# Fitting a minibinder to a hemerythrin-like protein

A tyrosine juts from one helix of the target, a hemerythrin-like domain-containing protein from Archangium, with a pair of arginines about a turn away. This mostly helical surface is the site for a 70-residue minibinder. All structures and binding outcomes here are computational predictions, not experimental measurements.

Target sequence: MDPIELLTRQHEEAEALFQRVAVASGDEKTHLFRRLAYLLTLHTQLEERFFYPEVKLAETSDLIQHSYDDHAEAKALISQLLHLEVGDMQFEPALISLRESVEAHVAEERSVLFPQVRRLLSAEHLLRLGHELERGVNELTQPGALPAVSHDSQLGAI

Starting binder: SDLLELGIAYYFLARDDPDNAEEYIERFIKVLLKVDEDSEDAEELRNHFEVLKEKFGEDKVMEIFERLRR

The two are predicted to dock like this:
């Protein structure tokens, strides 16, 4: 799969979950937020371990540093929200802050970073990166499983 | 499942912030101890737990586990 298409689908899945969390209540809201927290933390792991290192160039370096900073902000808000009951008065303001932070980050990636990546990397390099991201998803979701064919053992060693 | 996803979220948070991971590891272990130990979810969380032991040191992680199990 194209690496940018893979990441964009994850962005779209997260946005759908933000909407579902926003309108849910009680136990359903808790369950949906935990699923959202899982998807967001998986997504940041995938980007930080497999995508950003491959696309960090002189031209993208500042954007990628900003992306790491955005991820740190989002993860802090995820941690805060996981410590709150959904009925806590602070849950909704924190959820809104998380959503705004993620949406701004996603918009920057889709409008600035991803177009630069397509311009700067060859089609062959993008194809290889897409295969690495697919492998990365499998490794991140199935830790301890032996990879069938792998030349990158970052996930398998961790 | 809901507990599985919570546990995995804490697992990823621990890996993303290794210098401050102890709190996330504690929270992961609390989830591991709550899940039905005979479930597929528990088996998956135990696989994640093995990775945490390898990455952060088995003795350190097991000390936290034994403290929380008591």
């Amino acid at each position: 799969m194209d690496p940018i298409e893979l990441l964009t689908r994850q962005h779209e899945e997260a946005e759908a979950l933000f909407q579902r969390v926003a309108v849910a209540s009680g136990d359903e809201k808790t369950h949906l937020f935990r699923r959202l927290a899982y998807l967001l933390t998986l997504h940041t792991q995938l980007e930080e371990r497999f995508f950003y290192p491959e696309v960090k160039l002189a031209e993208t370096s500042d954007l990628i540093q900003h992306s790491y900073d955005d991820h740190a902000e989002a993860k802090a808000l995820i941690s805060q929200l996981l410590h709150l009951e959904v009925g806590d008065m602070q849950f909704e303001p924190a959820l809104i802050s998380l959503r705004e932070s993620v949406e701004a980050h996603v918009a920057e990636e889709r409008s600035v970073l991803f177009p630069q990546v397509r311009r700067l990397l060859s089609a062959e390099h993008l194809l290889r990166l897409g295969h690495e991201l697919e492998r990365g998803v499998n490794e991140l979701t199935q830790p301890g499983a032996l990879p069938a064919v792998s030349h990158d053992s970052q996930l398998g060693a961790i | 499942s809901d507990l599985l996803e919570l546990g995995i979220a804490y697992y990823f948070l621990a890996r993303d912030d290794p210098d401050n991971a102890e709190e996330y590891i504690e929270r992961f272990i609390k989830v591991l101890l709550k899940v039905d130990e005979d479930s597929e979810d528990a088996e998956e969380l135990r696989n994640h737990f093995e990775v945490l032991k390898e990455k952060f040191g088995e003795d350190k992680v097991m000390e936290i586990f034994e403290r929380l199990r008591r």

The binder's first helix lies along the target's Y38, R34 and R35, while its second reaches the target's S79 and H83. Each mutant is made from the working design, the best so far, and compared with it.

## 1. What does F65Y do in the binder's fourth helix?

The mutant ranks about the same, so F65 stays. Neither ring touches the target steadily, which probably leaves the added hydroxyl with nothing to offer the interface.

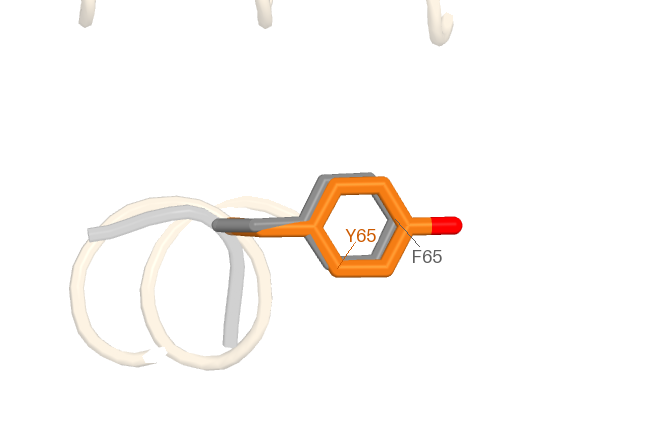
F65Y is shown with no target residue close enough to draw; in the close-ups, the old side chain is gray, the new one orange and target residues blue. Here and below, any dashes link polar atoms that lie close in one sampled model; the text follows the consensus of the predictions, so the two can differ.

## 2. How does E5D fare in the first helix?

It ranks better and joins the working design. The glutamate packs against the target's R35 and Y38 and forms a salt bridge with R35. Aspartate, one carbon shorter, keeps all this and also touches the target's R34. The shorter acid may nestle more closely beside the arginines.

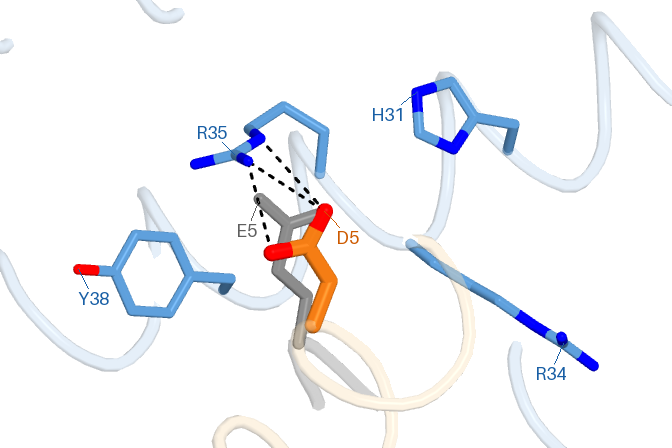
E5D is shown with the target's H31, R34, R35 and Y38.

## 3. What follows from R27L in the second helix?

The calculation strongly disfavors it, and R27 stays. The arginine lies against the target's H83 and hydrogen-bonds to it, while the mutant has no reliable predicted pose. Leucine is shorter and its side chain cannot hydrogen-bond, so a lost hold on H83 is a plausible cause.

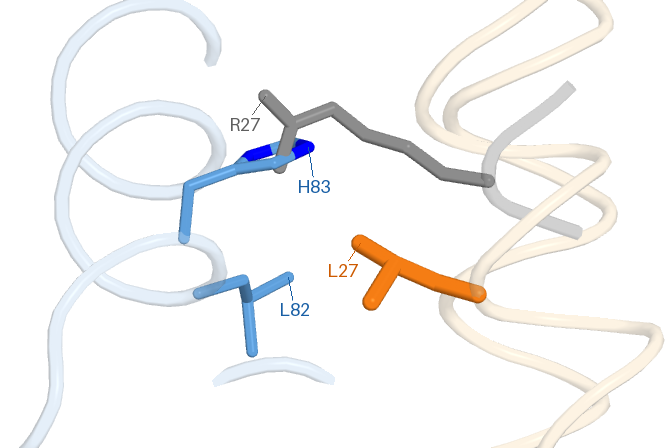
R27L is shown with the target's L82 and H83.

## 4. What happens with A9L, midway along the first helix?

This mutant ranks far worse and is dropped. Alanine rests on the target's A37. Leucine also reaches the target's Y38 and T41, but the binder shifts. Its E23 and R27 gain contacts with the target's H83 and L82 backbone, respectively, while its D2 and D5 lose the target's R34, including the D2 salt bridge. The extra bulk seems to lever the helix out of place.

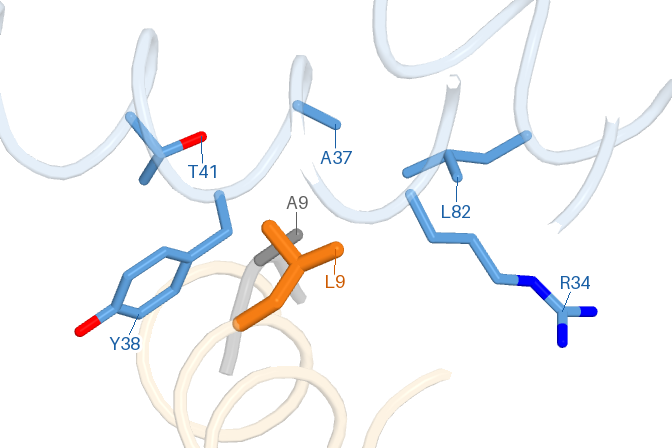
A9L is shown with the target's R34, A37, Y38, T41 and L82.

## 5. How does R15L compare, late in the first helix?

The calculation favors it, and the working design now carries E5D and R15L. The binder's arginine sits near the target's R49, pairing two positive charges. Leucine makes no lasting target contact, so the gain probably comes from relieving repulsion. It comes even though the binder's D16 loses a hydrogen bond to the target's Q45.

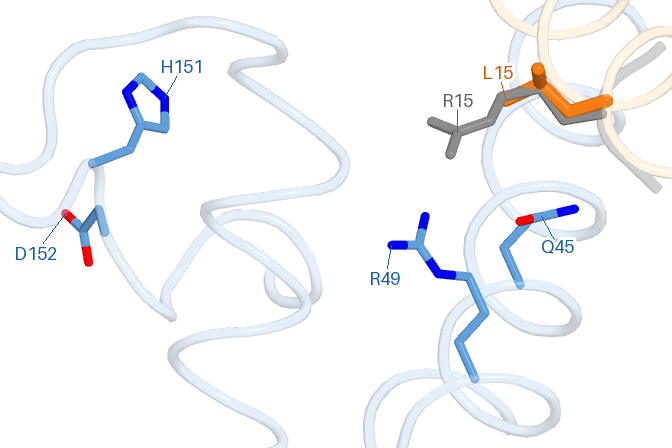
R15L is shown with the target's Q45, R49, H151 and D152.

## 6. What is the effect of I8G in the first helix?

The ranking hardly moves, and I8 stays. Isoleucine leans on the target's Y38, which glycine only grazes. That packing appears dispensable, perhaps because the binder's D5 and F12 also meet the ring.

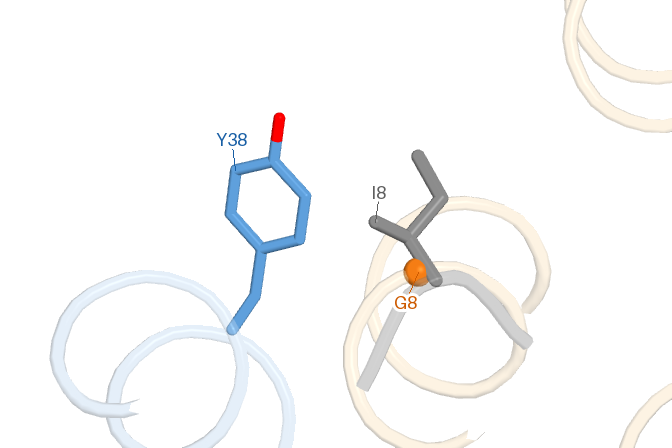
I8G is shown with the target's Y38.

## 7. Where does L6N leave the design?

It ranks far worse, so L6 stays. This first-helix leucine spans the target's R34 and L82, whereas asparagine touches only R34. A polar amide is likely a poor substitute for a hydrocarbon next to L82.

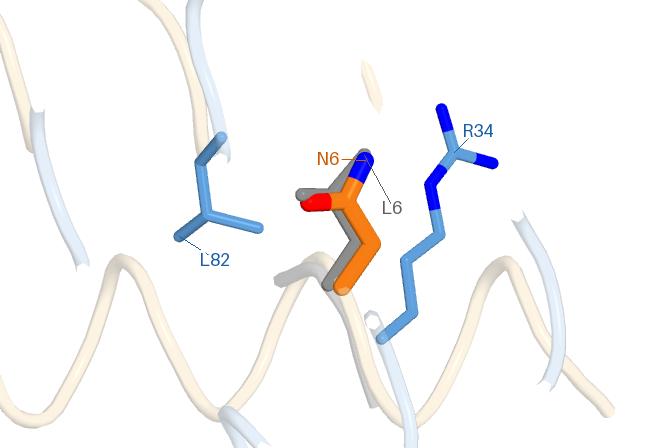
L6N is shown with the target's R34 and L82.

## 8. What does L13S do in the first helix?

The mutant is heavily disfavored and is set aside. Leucine fits among the target's T41, K75 and S79, and serine holds none of them steadily. The binder's D16 regains its hydrogen bond to the target's Q45, but that apparently cannot make up for the missing nonpolar bulk.

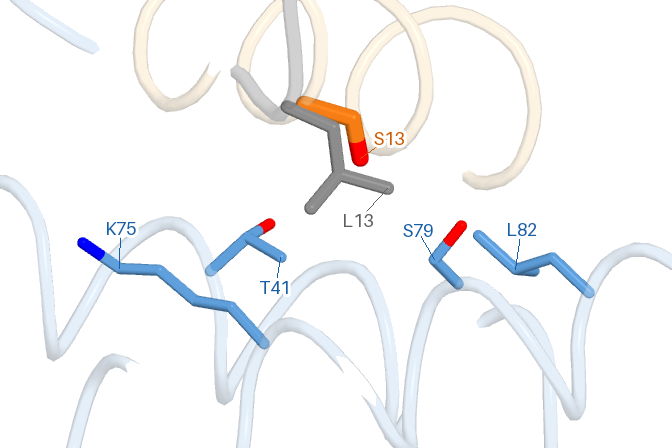
L13S is shown with the target's T41, K75, S79 and L82.

## 9. How does I8A fare?

It ranks level with the working design, which keeps I8. Alanine still touches the target's Y38, and the binder's V51 picks up the target's P143. Together with the glycine mutant, this suggests that size matters little at position 8.

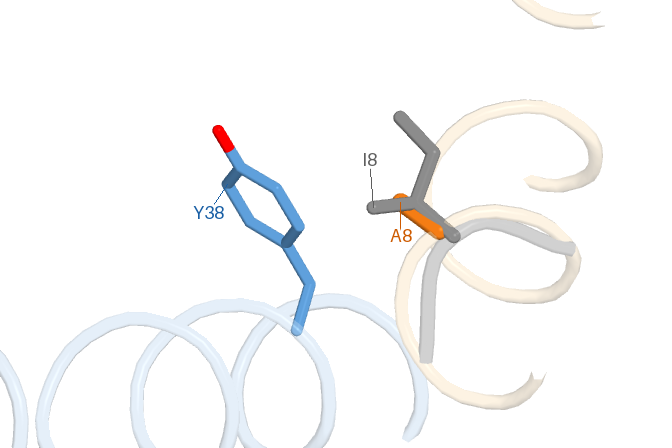
I8A is shown with the target's Y38.

## 10. What comes of D2L, at the start of the first helix?

It ranks far worse, and D2 remains. Aspartate sits against the target's H31 and R34, forming a salt bridge with R34. With leucine, the calculation finds no dependable placement for the binder. The charge pair may anchor this end of the helix.

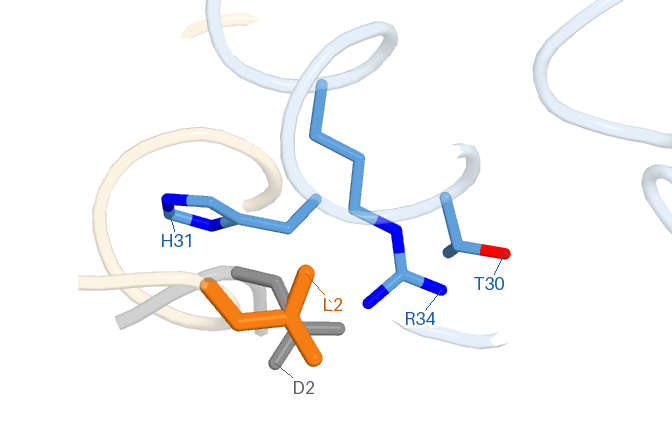
D2L is shown with the target's T30, H31 and R34.

## 11. What does E23I do in the second helix?

The calculation has no real preference, so E23 stays. Glutamate hydrogen-bonds to the target's H83, while isoleucine has no stable target contact. The binder's E23 and R27 share that histidine, yet only R27L is costly, suggesting that the arginine matters more.

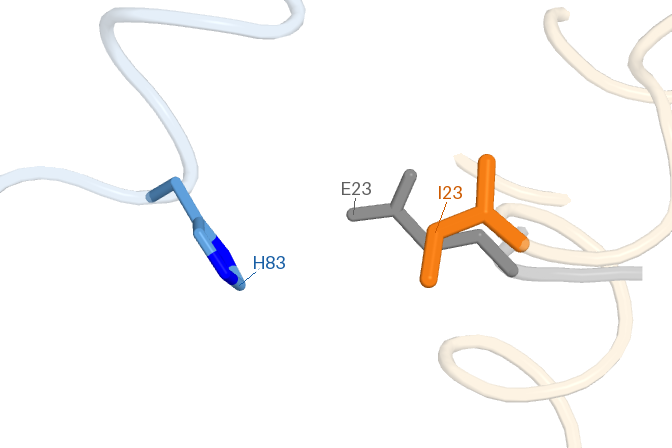
E23I is shown with the target's H83.

## 12. How does F12L compare in the first helix?

The two rank about equally, and F12 is kept. Phenylalanine covers the target's Y38, T41, L42, Q45 and L140, of which leucine retains T41, L42 and L140. The binder's H48 also gains a hydrogen bond to the target's T141 backbone, and its V51 meets the target's P143. An aromatic ring seems optional if the side chain still reaches the nonpolar patch.

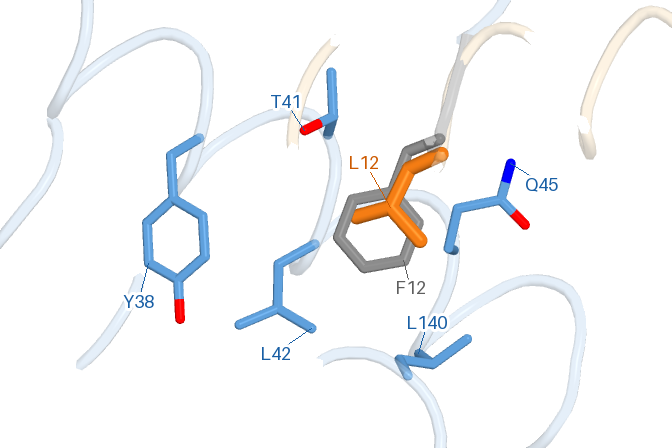
F12L is shown with the target's Y38, T41, L42, Q45 and L140.

## 13. What happens with L6A?

It ranks worse and is not kept. Alanine touches the target's R34 but falls short of L82. New contacts from the binder's D16 and V51 to the target's Q45 and P143 do not rescue it. The penalty is milder than with asparagine, hinting that lost reach costs something and polarity costs more.

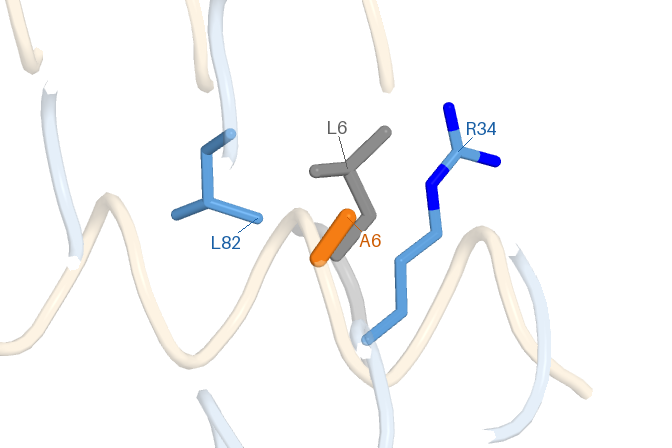
L6A is shown with the target's R34 and L82.

## 14. What about L6D?

The calculation strongly disfavors it, and L6 again stays. Where leucine spans the target's R34 and L82, aspartate leaves the binder without a trustworthy pose. An acid might seem a good partner for R34, but placing a charge against nonpolar L82 is probably too costly.

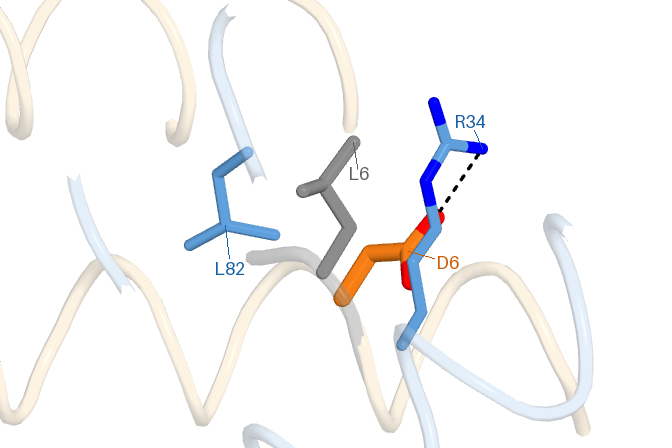
L6D is shown with the target's R34 and L82.

## 15. How does F12V fare?

This mutant ranks far worse, so F12 remains. Valine keeps the target's T41 and Q45 but loses Y38, L42 and L140. The binder's H48 gains contacts with the target's L140 backbone and T141, and its V51 with the target's P143, without offsetting the loss. Since leucine is tolerated and keeps L42 and L140, valine is probably too short for that patch; it also suits helices less well.

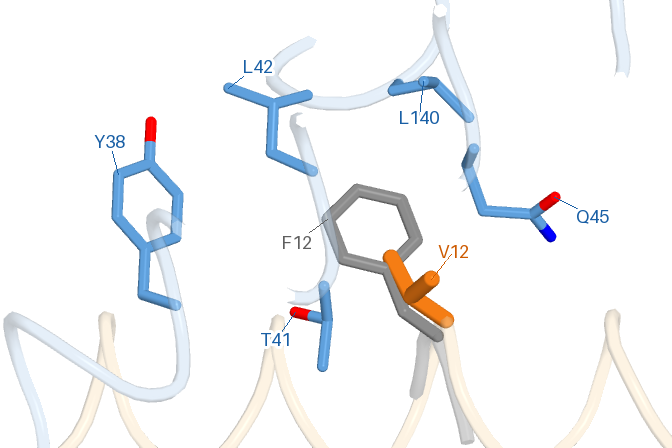
F12V is shown with the target's Y38, T41, L42, Q45 and L140.

## 16. What does D5E do?

It ranks worse, and D5 stays. Glutamate keeps the target's Y38 and the salt bridge to R35 but loses R34, while the binder's D16 recovers its hydrogen bond to the target's Q45. The charge is unchanged, so this reversal supports the idea that length matters here.

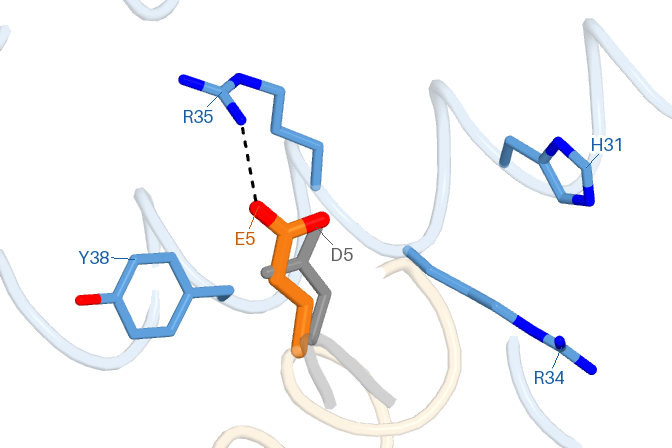
D5E is shown with the target's H31, R34, R35 and Y38.

## 17. What follows from L13R?

The mutant is strongly disfavored, and L13 is retained. Leucine's seat among the target's T41, K75 and S79 gives way to an uncertain pose. Arginine may crowd the space and repel K75. With serine also disfavored, the spot appears to need a medium-sized nonpolar group.

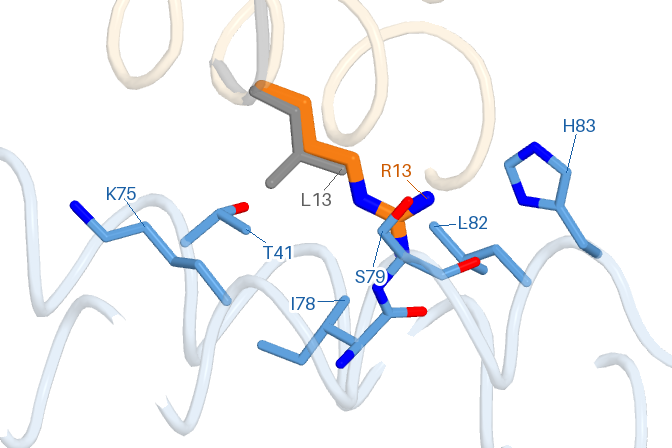
L13R is laid onto the earlier design's pose, with the target's T41, K75, I78, S79, L82 and H83.

## What the target wants

The best design carries E5D and R15L. It ranks far better than the start, and its interface is predicted with confidence.

Final binder: SDLLDLGIAYYFLALDDPDNAEEYIERFIKVLLKVDEDSEDAEELRNHFEVLKEKFGEDKVMEIFERLRR

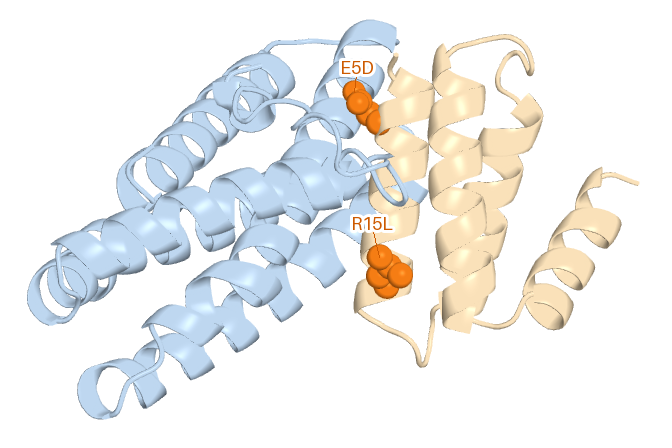
The final complex is shown with the target pale blue, the binder pale orange and side chains that differ from the start as orange spheres.

The predictions favor acids at binder positions 2 and 5, facing the target's R34 and R35, with aspartate preferred to glutamate at 5. Farther along the helix, they favor nonpolar packing: leucine at 6 against the target's L82, phenylalanine or leucine at 12 reaching its L42 and L140, and leucine at 13 among its T41, K75 and S79. They also favor a small residue at binder position 9, over the target's A37, and arginine at 27, beside the target's H83. Binder positions 8, 23 and 65 tolerate the substitutions tried.

The predictions weigh against bulk at binder position 9, short or polar side chains at 6 and 13, valine at 12, and leucine at 2 or 27. They also disfavor arginine at 13 or 15, where it would approach the target's positively charged K75 or R49.